# A nanobody against a Bacillales amino acid-binding protein

The target is an amino acid-binding protein from Bacillales, and the chain used here may be a single domain of it.

Target sequence: MKLEILDSTFSVIKLSPTETVPSWATNCDVFSITRTDEELSIVCPSECLSTNGELKEVENDWKCIKVEGILDFGLTGILASLANPLAENKISIFAISTFNTDYLLVKNHSIEKAKSVLENAGHTFI

The site consists mostly of loops, with a few helix and strand residues, and is rich in acidic side chains. The binder is a nanobody of 114 residues.

Starting binder sequence: QVQLVESGGGLVQAEGSLRLSCLVSGDGFSDNELGWYRQAPGKQREFVARIDSSGSLGYADSVRGRFTISKDNSKKTLYLQMGSLQPEDTAVYYCRLLSSSVYWGQGTQVTVSS

Folding the sequences together gives this model.
Amino acid sequence: MKLEILDSTFSVIKLSPTETVPSWATNCDVFSITRTDEELSIVCPSECLSTNGELKEVENDWKCIKVEGILDFGLTGILASLANPLAENKISIFAISTFNTDYLLVKNHSIEKAKSVLENAGHTFI
Amino acid sequence: QVQLVESGGGLVQAEGSLRLSCLVSGDGFSDNELGWYRQAPGKQREFVARIDSSGSLGYADSVRGRFTISKDNSKKTLYLQMGSLQPEDTAVYYCRLLSSSVYWGQGTQVTVSS
Repeated sequence: MKLEILDSTFSVIKLSPTETVPSWATNCDVFSITRTDEELSIVCPSECLSTNGELKEVENDWKCIKVEGILDFGLTGILASLANPLAENKISIFAISTFNTDYLLVKNHSIEKAKSVLENAGHTFI
Repeated sequence: QVQLVESGGGLVQAEGSLRLSCLVSGDGFSDNELGWYRQAPGKQREFVARIDSSGSLGYADSVRGRFTISKDNSKKTLYLQMGSLQPEDTAVYYCRLLSSSVYWGQGTQVTVSS
């Protein structure tokens, strides 16, 4: 697959399932928001965090790897072809799938290793 | 407890330069993302520059090539060197430390006159 490492660093934030989506969470070019009856989960560039005060549940220091292009829903194994090499090298991921494609978050301290692992598995970075 | 104190703001003419400083007391300076943000009157606070936890630098497009972010770990001080300043750069500048909490300084005013 052709892959791109996005420039921003990312944060993953857990809010109460009943909270209103904060305006800062959508004031950016890339974000993902998932609500369940157990949580409001927000992924956004760390630079979009303009809130004042404490974030009680936050995971910082993620880098985002985007799968380039538009993936056909009939395709199989795209996410596995990325996740399996990373798992074999003990690199944890946070995955987001959209209508068009997949995004993988890896911790910043693992991004260079993740790039090498994925290149050795036959992927290319642009 | 973590406290951030900005200094170095002031009045400067267009095309001028300023250097902002942010002294961080408490833990987390070396290990966490640090950044500069700004807020112009009537606008939302916007990202200016960051040093991430690995030491990699990032800039907003509006300041790239004119501003330089840096830090001195021994002095626990974050810097913003601002060059080629324009009236549009007029704002209150805030430093930020991002850990499990978001810490902001109180801000320093930068005013660029034409």

Residues are numbered sequentially along each chain, not by an antibody scheme. All structures and binding effects described here are computed, not measured.

The nanobody meets the site with its three variable loops, CDR1 to CDR3, and part of its framework. Each trial makes one or more substitutions in the template, meaning the best design so far.

## CDR2 and CDR3 together

Trial 1 makes S53Q+S56R+L57P+S100R. Of the two designs, starting template and variant, the better predicted binder is the variant. Binder Ser56 has no steady partner, whereas Arg56 hydrogen-bonds to target Asn108 and forms a salt bridge with target Glu112. In CDR3, Ser100 only grazes the target, while Arg100 pairs backbone to backbone with target Leu55, hydrogen-bonds to the Lys56 backbone and rests against Val58. Binder position 53 trades a hydrogen bond to target Asp61 for packing, and position 57 makes no lasting contact either way.

Added positive charge plausibly suits this acidic surface, but the trial cannot apportion credit. All four substitutions enter the template.

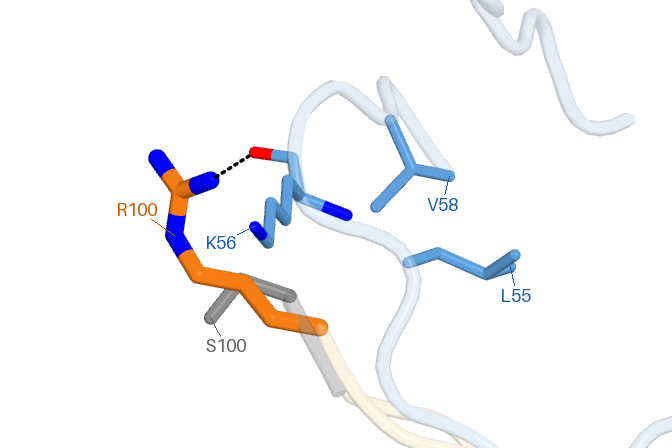
S100R beside target Leu55, Lys56 and Val58, with the old side chain in gray, the new one in orange and target residues in blue. Each close-up shows one of several predicted models, with close polar atoms joined by dashes; the description keeps to bonds found in a majority of the models.

Trial 2 makes Q53S+R56S+P57I+R100S, and predicted affinity drops sharply. The variant is the starting sequence with isoleucine at position 57, still without a steady contact. Binder Ser53 regains its hydrogen bond to target Asp61, but Ser56 gives up target Asn108 and Glu112, and Ser100 only skims the loop around target Leu55. Elsewhere, binder Glu33 loses its hydrogen bond to target Thr9, and binder Arg50 its packing against target Ser8. The four positions appear to matter as a group, and the template is kept.

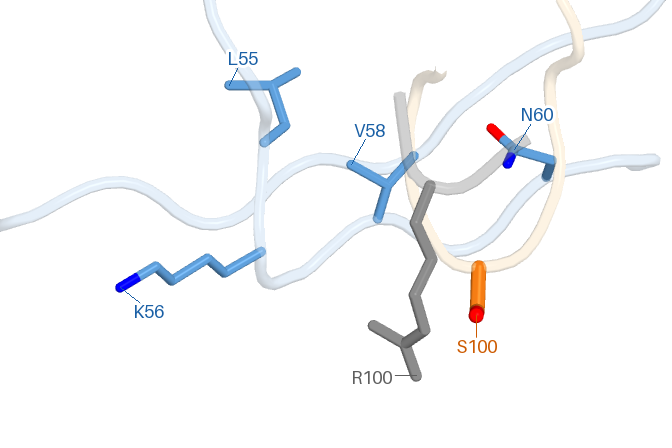
R100S beside target Leu55, Lys56, Val58 and Asn60.

## The surface around target Glu47 and Asp7

Trial 3 makes R96T, which is predicted to strongly disfavor complex formation relative to the template. Binder Arg96, in CDR3, hydrogen-bonds to the backbone of target Ser46 and Leu49. With threonine there, the nanobody cannot be placed reliably, so there are no new contacts to read. Arginine carries hydrogen-bond donors at the end of a long side chain, well suited to reaching backbone carbonyls, and threonine is probably too short to stand in.

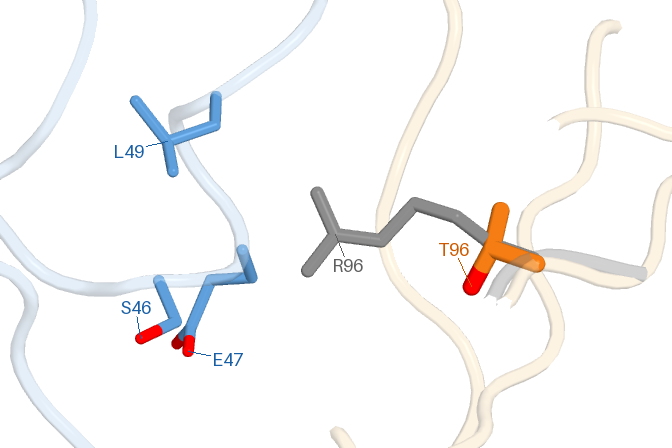
R96T laid onto the template's pose, near target Ser46, Glu47 and Leu49.

Trial 4 makes R50Y+R96M+R100V+S101H. Between this variant and the template, the template is by far the better predicted binder. Its Arg50 forms salt bridges with target Asp7 and Glu47, hydrogen-bonds to the Asp7 backbone and lies against Ser8. Binder Arg96 and Arg100 hold the target backbone as described, while Ser101 just brushes target Glu54. The variant yields no trustworthy complex. Removing three positive charges opposite an acidic site is a likely cause, though no single substitution can be blamed.

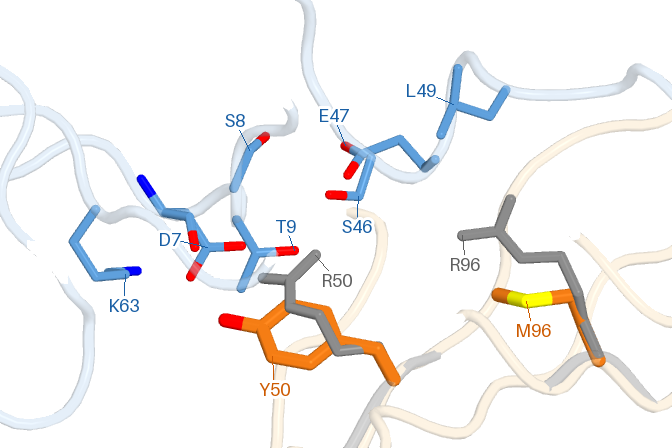
R50Y+R96M laid onto the template's pose, with target residues including Asp7, Ser46, Glu47 and Leu49.

Trial 5 makes G58V, and predicted affinity falls steeply. Binder Gly58, in CDR2, lightly touches target Asp7, and the valine variant has no dependable bound arrangement. A faint contact need not mean a position is free to change. Glycine has no side chain and allows unusual backbone angles, so a branched valine may crowd the interface or strain the binder.

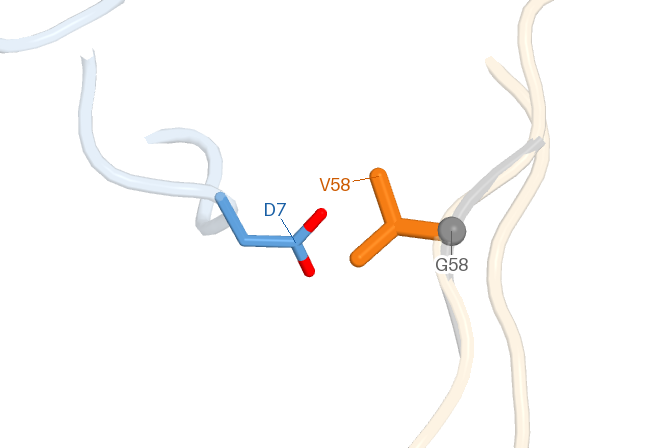
G58V laid onto the template's pose, next to target Asp7.

## CDR1 and the CDR2 face

Trial 6 makes S30D, which seems to leave predicted complex formation about where it is. Neither serine nor aspartate at this CDR1 position keeps a contact with the target, so the added negative charge is presumably too distant to matter. The template retains Ser30.

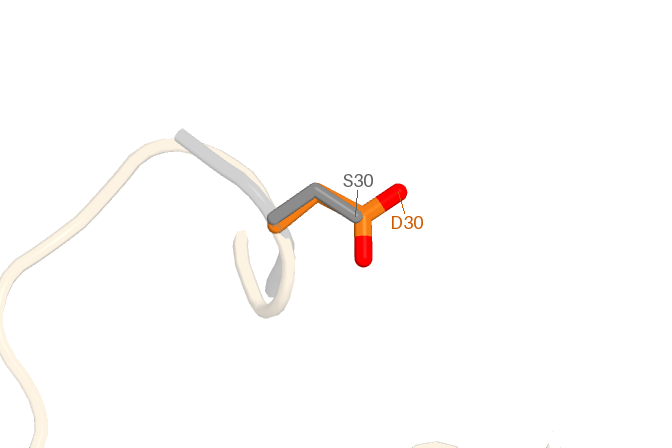
S30D, with no target residue close enough to be drawn.

Trial 7 makes D52E. Of template and variant, the variant is expected to bind better. Binder Asp52 sits against target Thr9 and hydrogen-bonds to target Asn108. Glu52 keeps these contacts and also reaches target Lys63, packing against it and forming a salt bridge. The charge is unchanged, so the gain probably comes from the extra methylene, which carries the carboxylate to a basic residue within this acidic site.

Binder Arg56 now also lies near target Lys63, a pairing of like charges that does not appear to cancel the benefit. Glu52 joins the template.

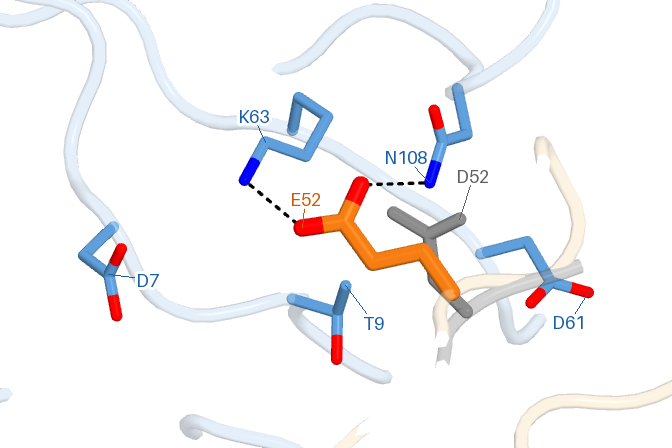
D52E among target Asp7, Thr9, Asp61, Lys63 and Asn108.

Trial 8 makes G58E, and computed affinity goes down a long way. The light touch of binder Gly58 on target Asp7 again gives way to a complex that cannot be modelled with confidence. Glutamate could repel Asp7, but uncharged valine fares badly too. The simpler inference, covering both, is that this position needs glycine's small size or flexibility.

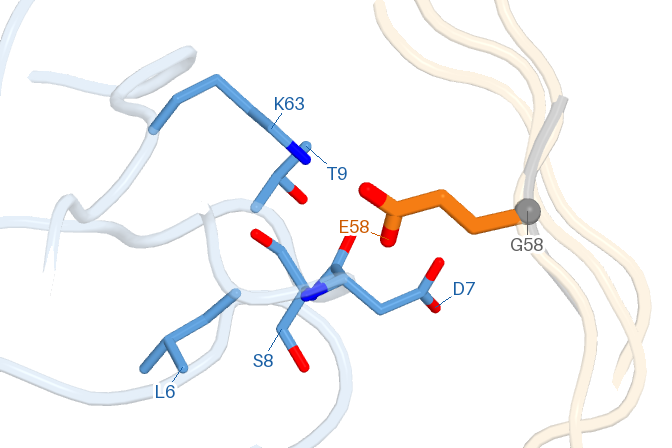
G58E laid onto the template's pose, near target Leu6, Asp7, Ser8, Thr9 and Lys63.

## The patches around target Asn108 and Leu55

Trial 9 makes Q53S+R56S+R100S+V102L, a set predicted to weigh heavily against complex formation. In the template, binder Gln53 leans on target Asp61, Arg56 lies near target Lys63, and Arg100 engages target Leu55, Lys56 and Val58. Binder Val102 skims target Leu49 and the stretch from Thr51 to Gly53. The variant's placement is too uncertain to assign contacts. Three of these substitutions also occur in trial 2, so the loss cannot be pinned on V102L.

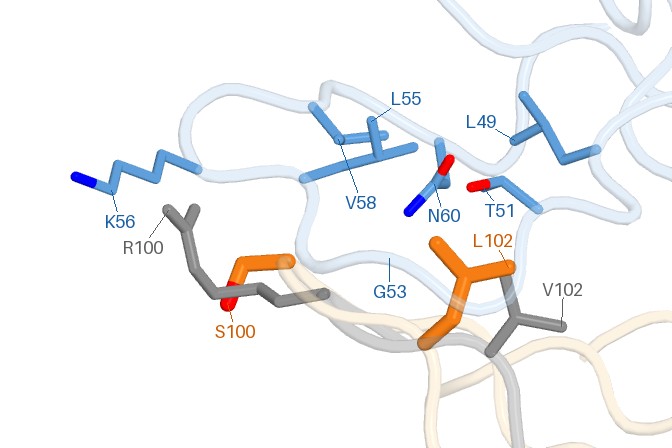
R100S+V102L with target residues including Leu49, Thr51, Gly53, Leu55 and Val58.

Trial 10 makes S54Y. Of the two, the template is the better binder in the predictions. Its Ser54 hydrogen-bonds to target Asn108, whereas Tyr54 lies against target Asn108 and His109 without that bond. Binder Gln53 also stops packing against target Asp61, and binder Glu33 is no longer close to that like-charged residue. The bulky ring may shift CDR2, costing more than the new packing and eased repulsion return.

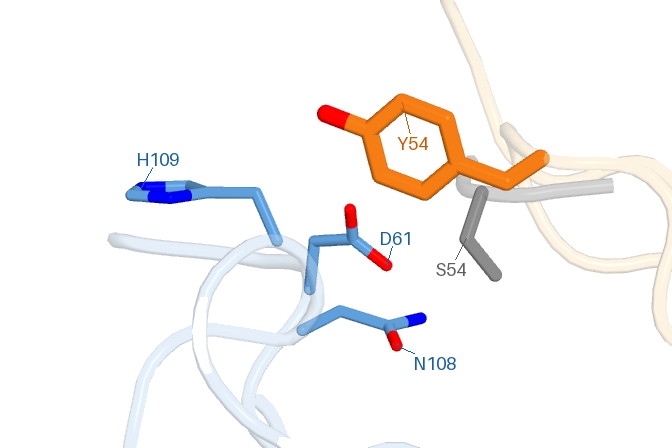
S54Y beside target Asp61, Asn108 and His109.

Trial 11 makes R100Y, and predicted affinity is much lower. Binder Arg100 bonds to the backbone of target Leu55 and Lys56 and rests on Val58, but Tyr100 makes only glancing contact with that region. The effects spread to CDR2, where Glu52 and Gln53 lose their packing against target Lys63 and Asp61, respectively. Binder Trp104 gains contact with target Ser50. Together these shifts suggest that the rigid ring changes how the whole nanobody sits.

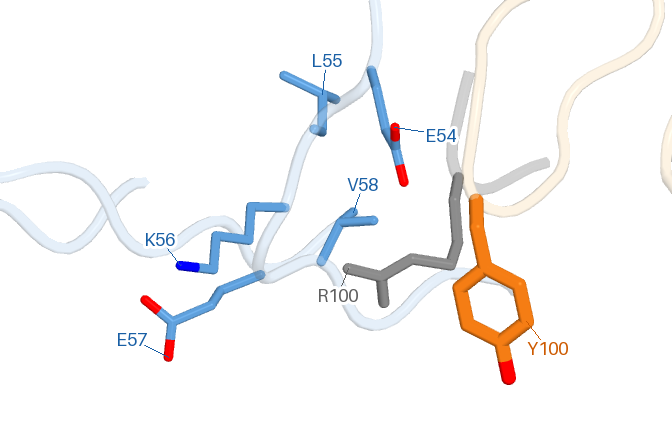
R100Y beside the target stretch from Glu54 to Val58.

## Along CDR3

Trial 12 makes R96N, which in the modelling strongly disfavors the complex. The template's Arg96 reaches the backbone of target Ser46 and Leu49, while the variant settles into no reliable binding position. Asparagine, like threonine, can donate a hydrogen bond, so polarity alone seems insufficient. Arginine's length, its charge or both are the likely requirement.

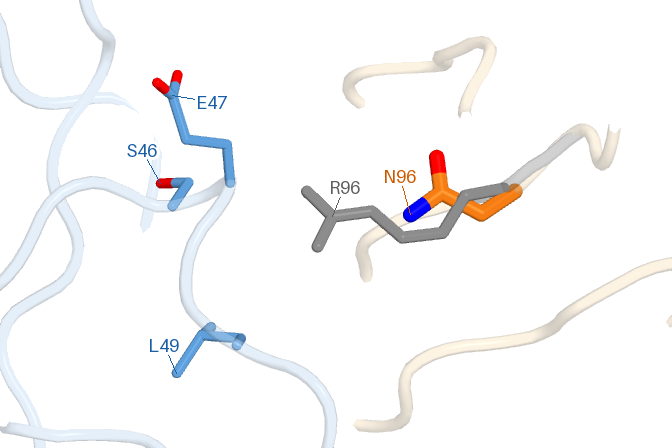
R96N laid onto the template's pose, near target Ser46, Glu47 and Leu49.

Trial 13 makes V102E. The better predicted binder of the pair is the template, by a wide margin. Binder Val102 has only light contact with target Leu49, Thr51, Asn52 and Gly53, and no credible complex emerges with glutamate. Such slight contacts do not explain so large a loss. One possibility is that a carboxylate here must shed water without finding a positive partner.

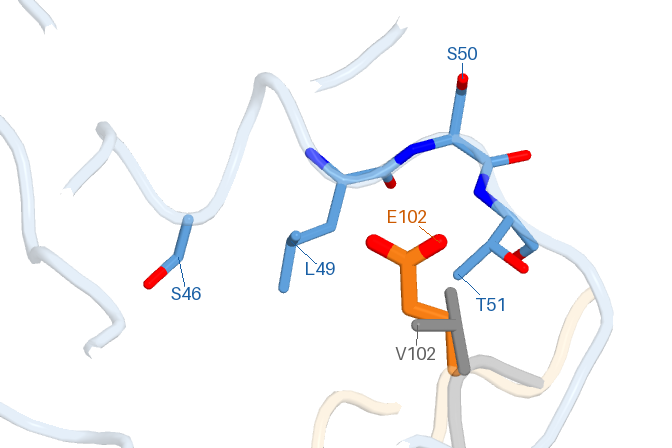
V102E laid onto the template's pose, near target Ser46, Leu49, Ser50 and Thr51.

Trial 14 makes L98A, and expected affinity declines greatly. Binder Leu98 fits against target Asn60, whereas the alanine variant cannot be positioned with any certainty. Both residues are nonpolar, which points to size: leucine probably fills space that a lone methyl group leaves empty, and it may also support the shape of CDR3.

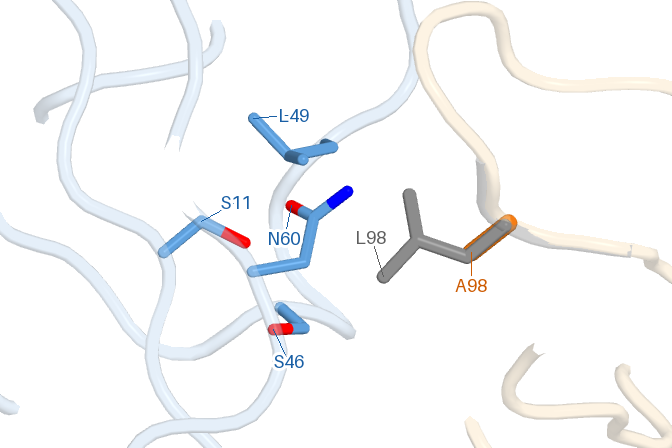
L98A laid onto the template's pose, among target Ser11, Ser46, Leu49 and Asn60.

Trial 15 makes S99P, which is predicted to hinder complex formation severely. Binder Ser99 hydrogen-bonds to target Asn60 through its backbone, and the proline variant has no well-defined bound structure. Backbone contacts often survive a change of side chain, but proline lacks the amide hydrogen and restricts the backbone's angles. Either property could disrupt this one.

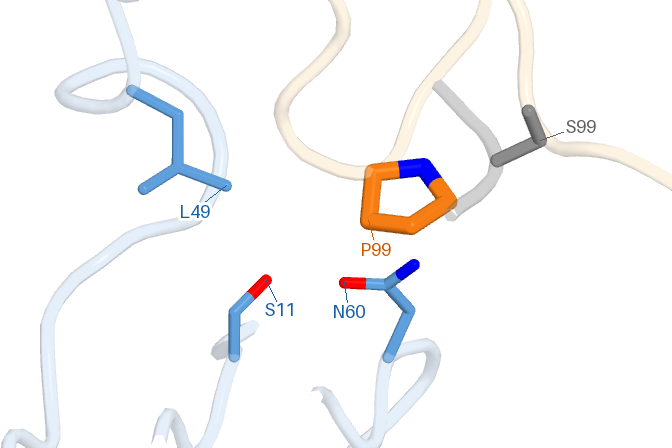
S99P laid onto the template's pose, near target Ser11, Leu49 and Asn60.

Trial 16 makes R100S alone. Of template and variant, neither is clearly the better predicted binder. Binder Ser100 loses arginine's contacts with target Lys56 and Val58 but keeps the backbone-to-backbone bond with Leu55. Since tyrosine loses that bond, backbone pairing seems to matter more here than charge. This also suggests that the losses in trials 2 and 9 involve the accompanying substitutions. The template keeps Arg100.

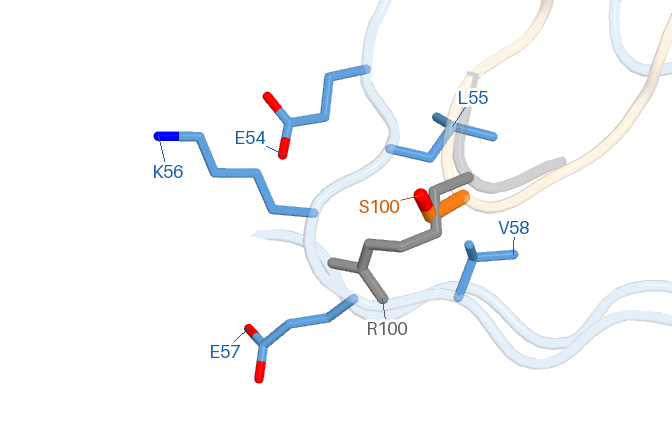
R100S beside the target stretch from Glu54 to Val58.

## CDR2 at target Asp61

Trial 17 makes Q53N, and predicted affinity goes up. Binder Gln53 only packs against target Asp61. Asn53 keeps that packing and hydrogen-bonds to both Asp61 and target Asn108, a link the original serine, bonded to Asp61 alone, does not make. Being one methylene shorter than glutamine apparently places the amide better. Asn53 is carried forward.

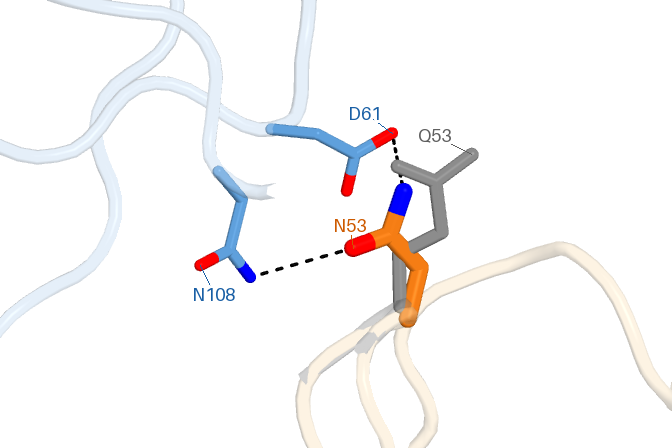
Q53N beside target Asp61 and Asn108.

## The whole interface

The best design is the trial 17 variant, which carries D52E+S53N+S56R+L57P+S100R relative to the start. It is predicted to bind far better than the starting nanobody, and its interface is modelled with confidence.

Final binder sequence: QVQLVESGGGLVQAEGSLRLSCLVSGDGFSDNELGWYRQAPGKQREFVARIENSGRPGYADSVRGRFTISKDNSKKTLYLQMGSLQPEDTAVYYCRLLSRSVYWGQGTQVTVSS

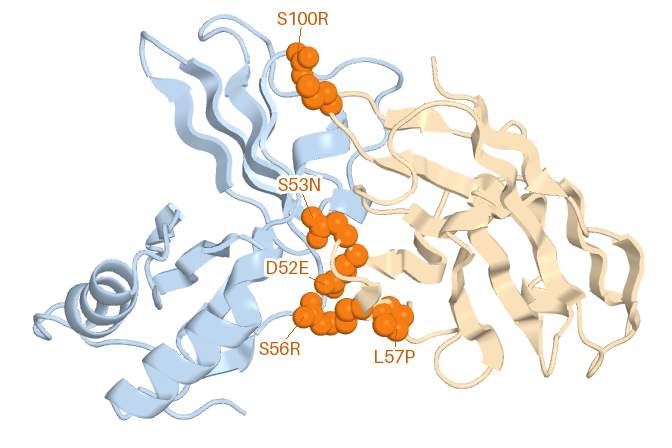
The final complex, with the target in pale blue, the binder in pale orange and side chains that differ from the start as orange spheres.

The predictions favor a binder that meets this target's acidic groups and exposed backbone with well-placed arginines. The case is clearest for binder Arg96, where shorter polar residues cost a great deal. Binder Arg50, paired with target Asp7 and Glu47, and Arg56, paired with target Glu112, fit the same picture, though neither is tested alone. Also untested are the supporting contacts of binder Glu33 with target Thr9, Tyr37 and Phe47 with target Glu47, Gln44 with target Asn27, and Trp104 with target Asn52.

In CDR2, the predictions favor polar side chains of matched length: glutamate at 52 to reach target Lys63, asparagine at 53 to link target Asp61 and Asn108, and a small serine at 54. Position 58 is best left as glycine. In CDR3, they favor leucine's bulk at 98 and residues that permit backbone hydrogen bonds, which in the final model join binder 99, 100 and 102 to target Asn60, Leu55 and Gly53, respectively. Arginine or serine serves at 100, and valine at 102.

The changes to avoid in the binder, by these predictions, are shortening 96 or 98, adding bulk at 58, and placing tyrosine at 54 or 100, proline at 99 or glutamate at 102.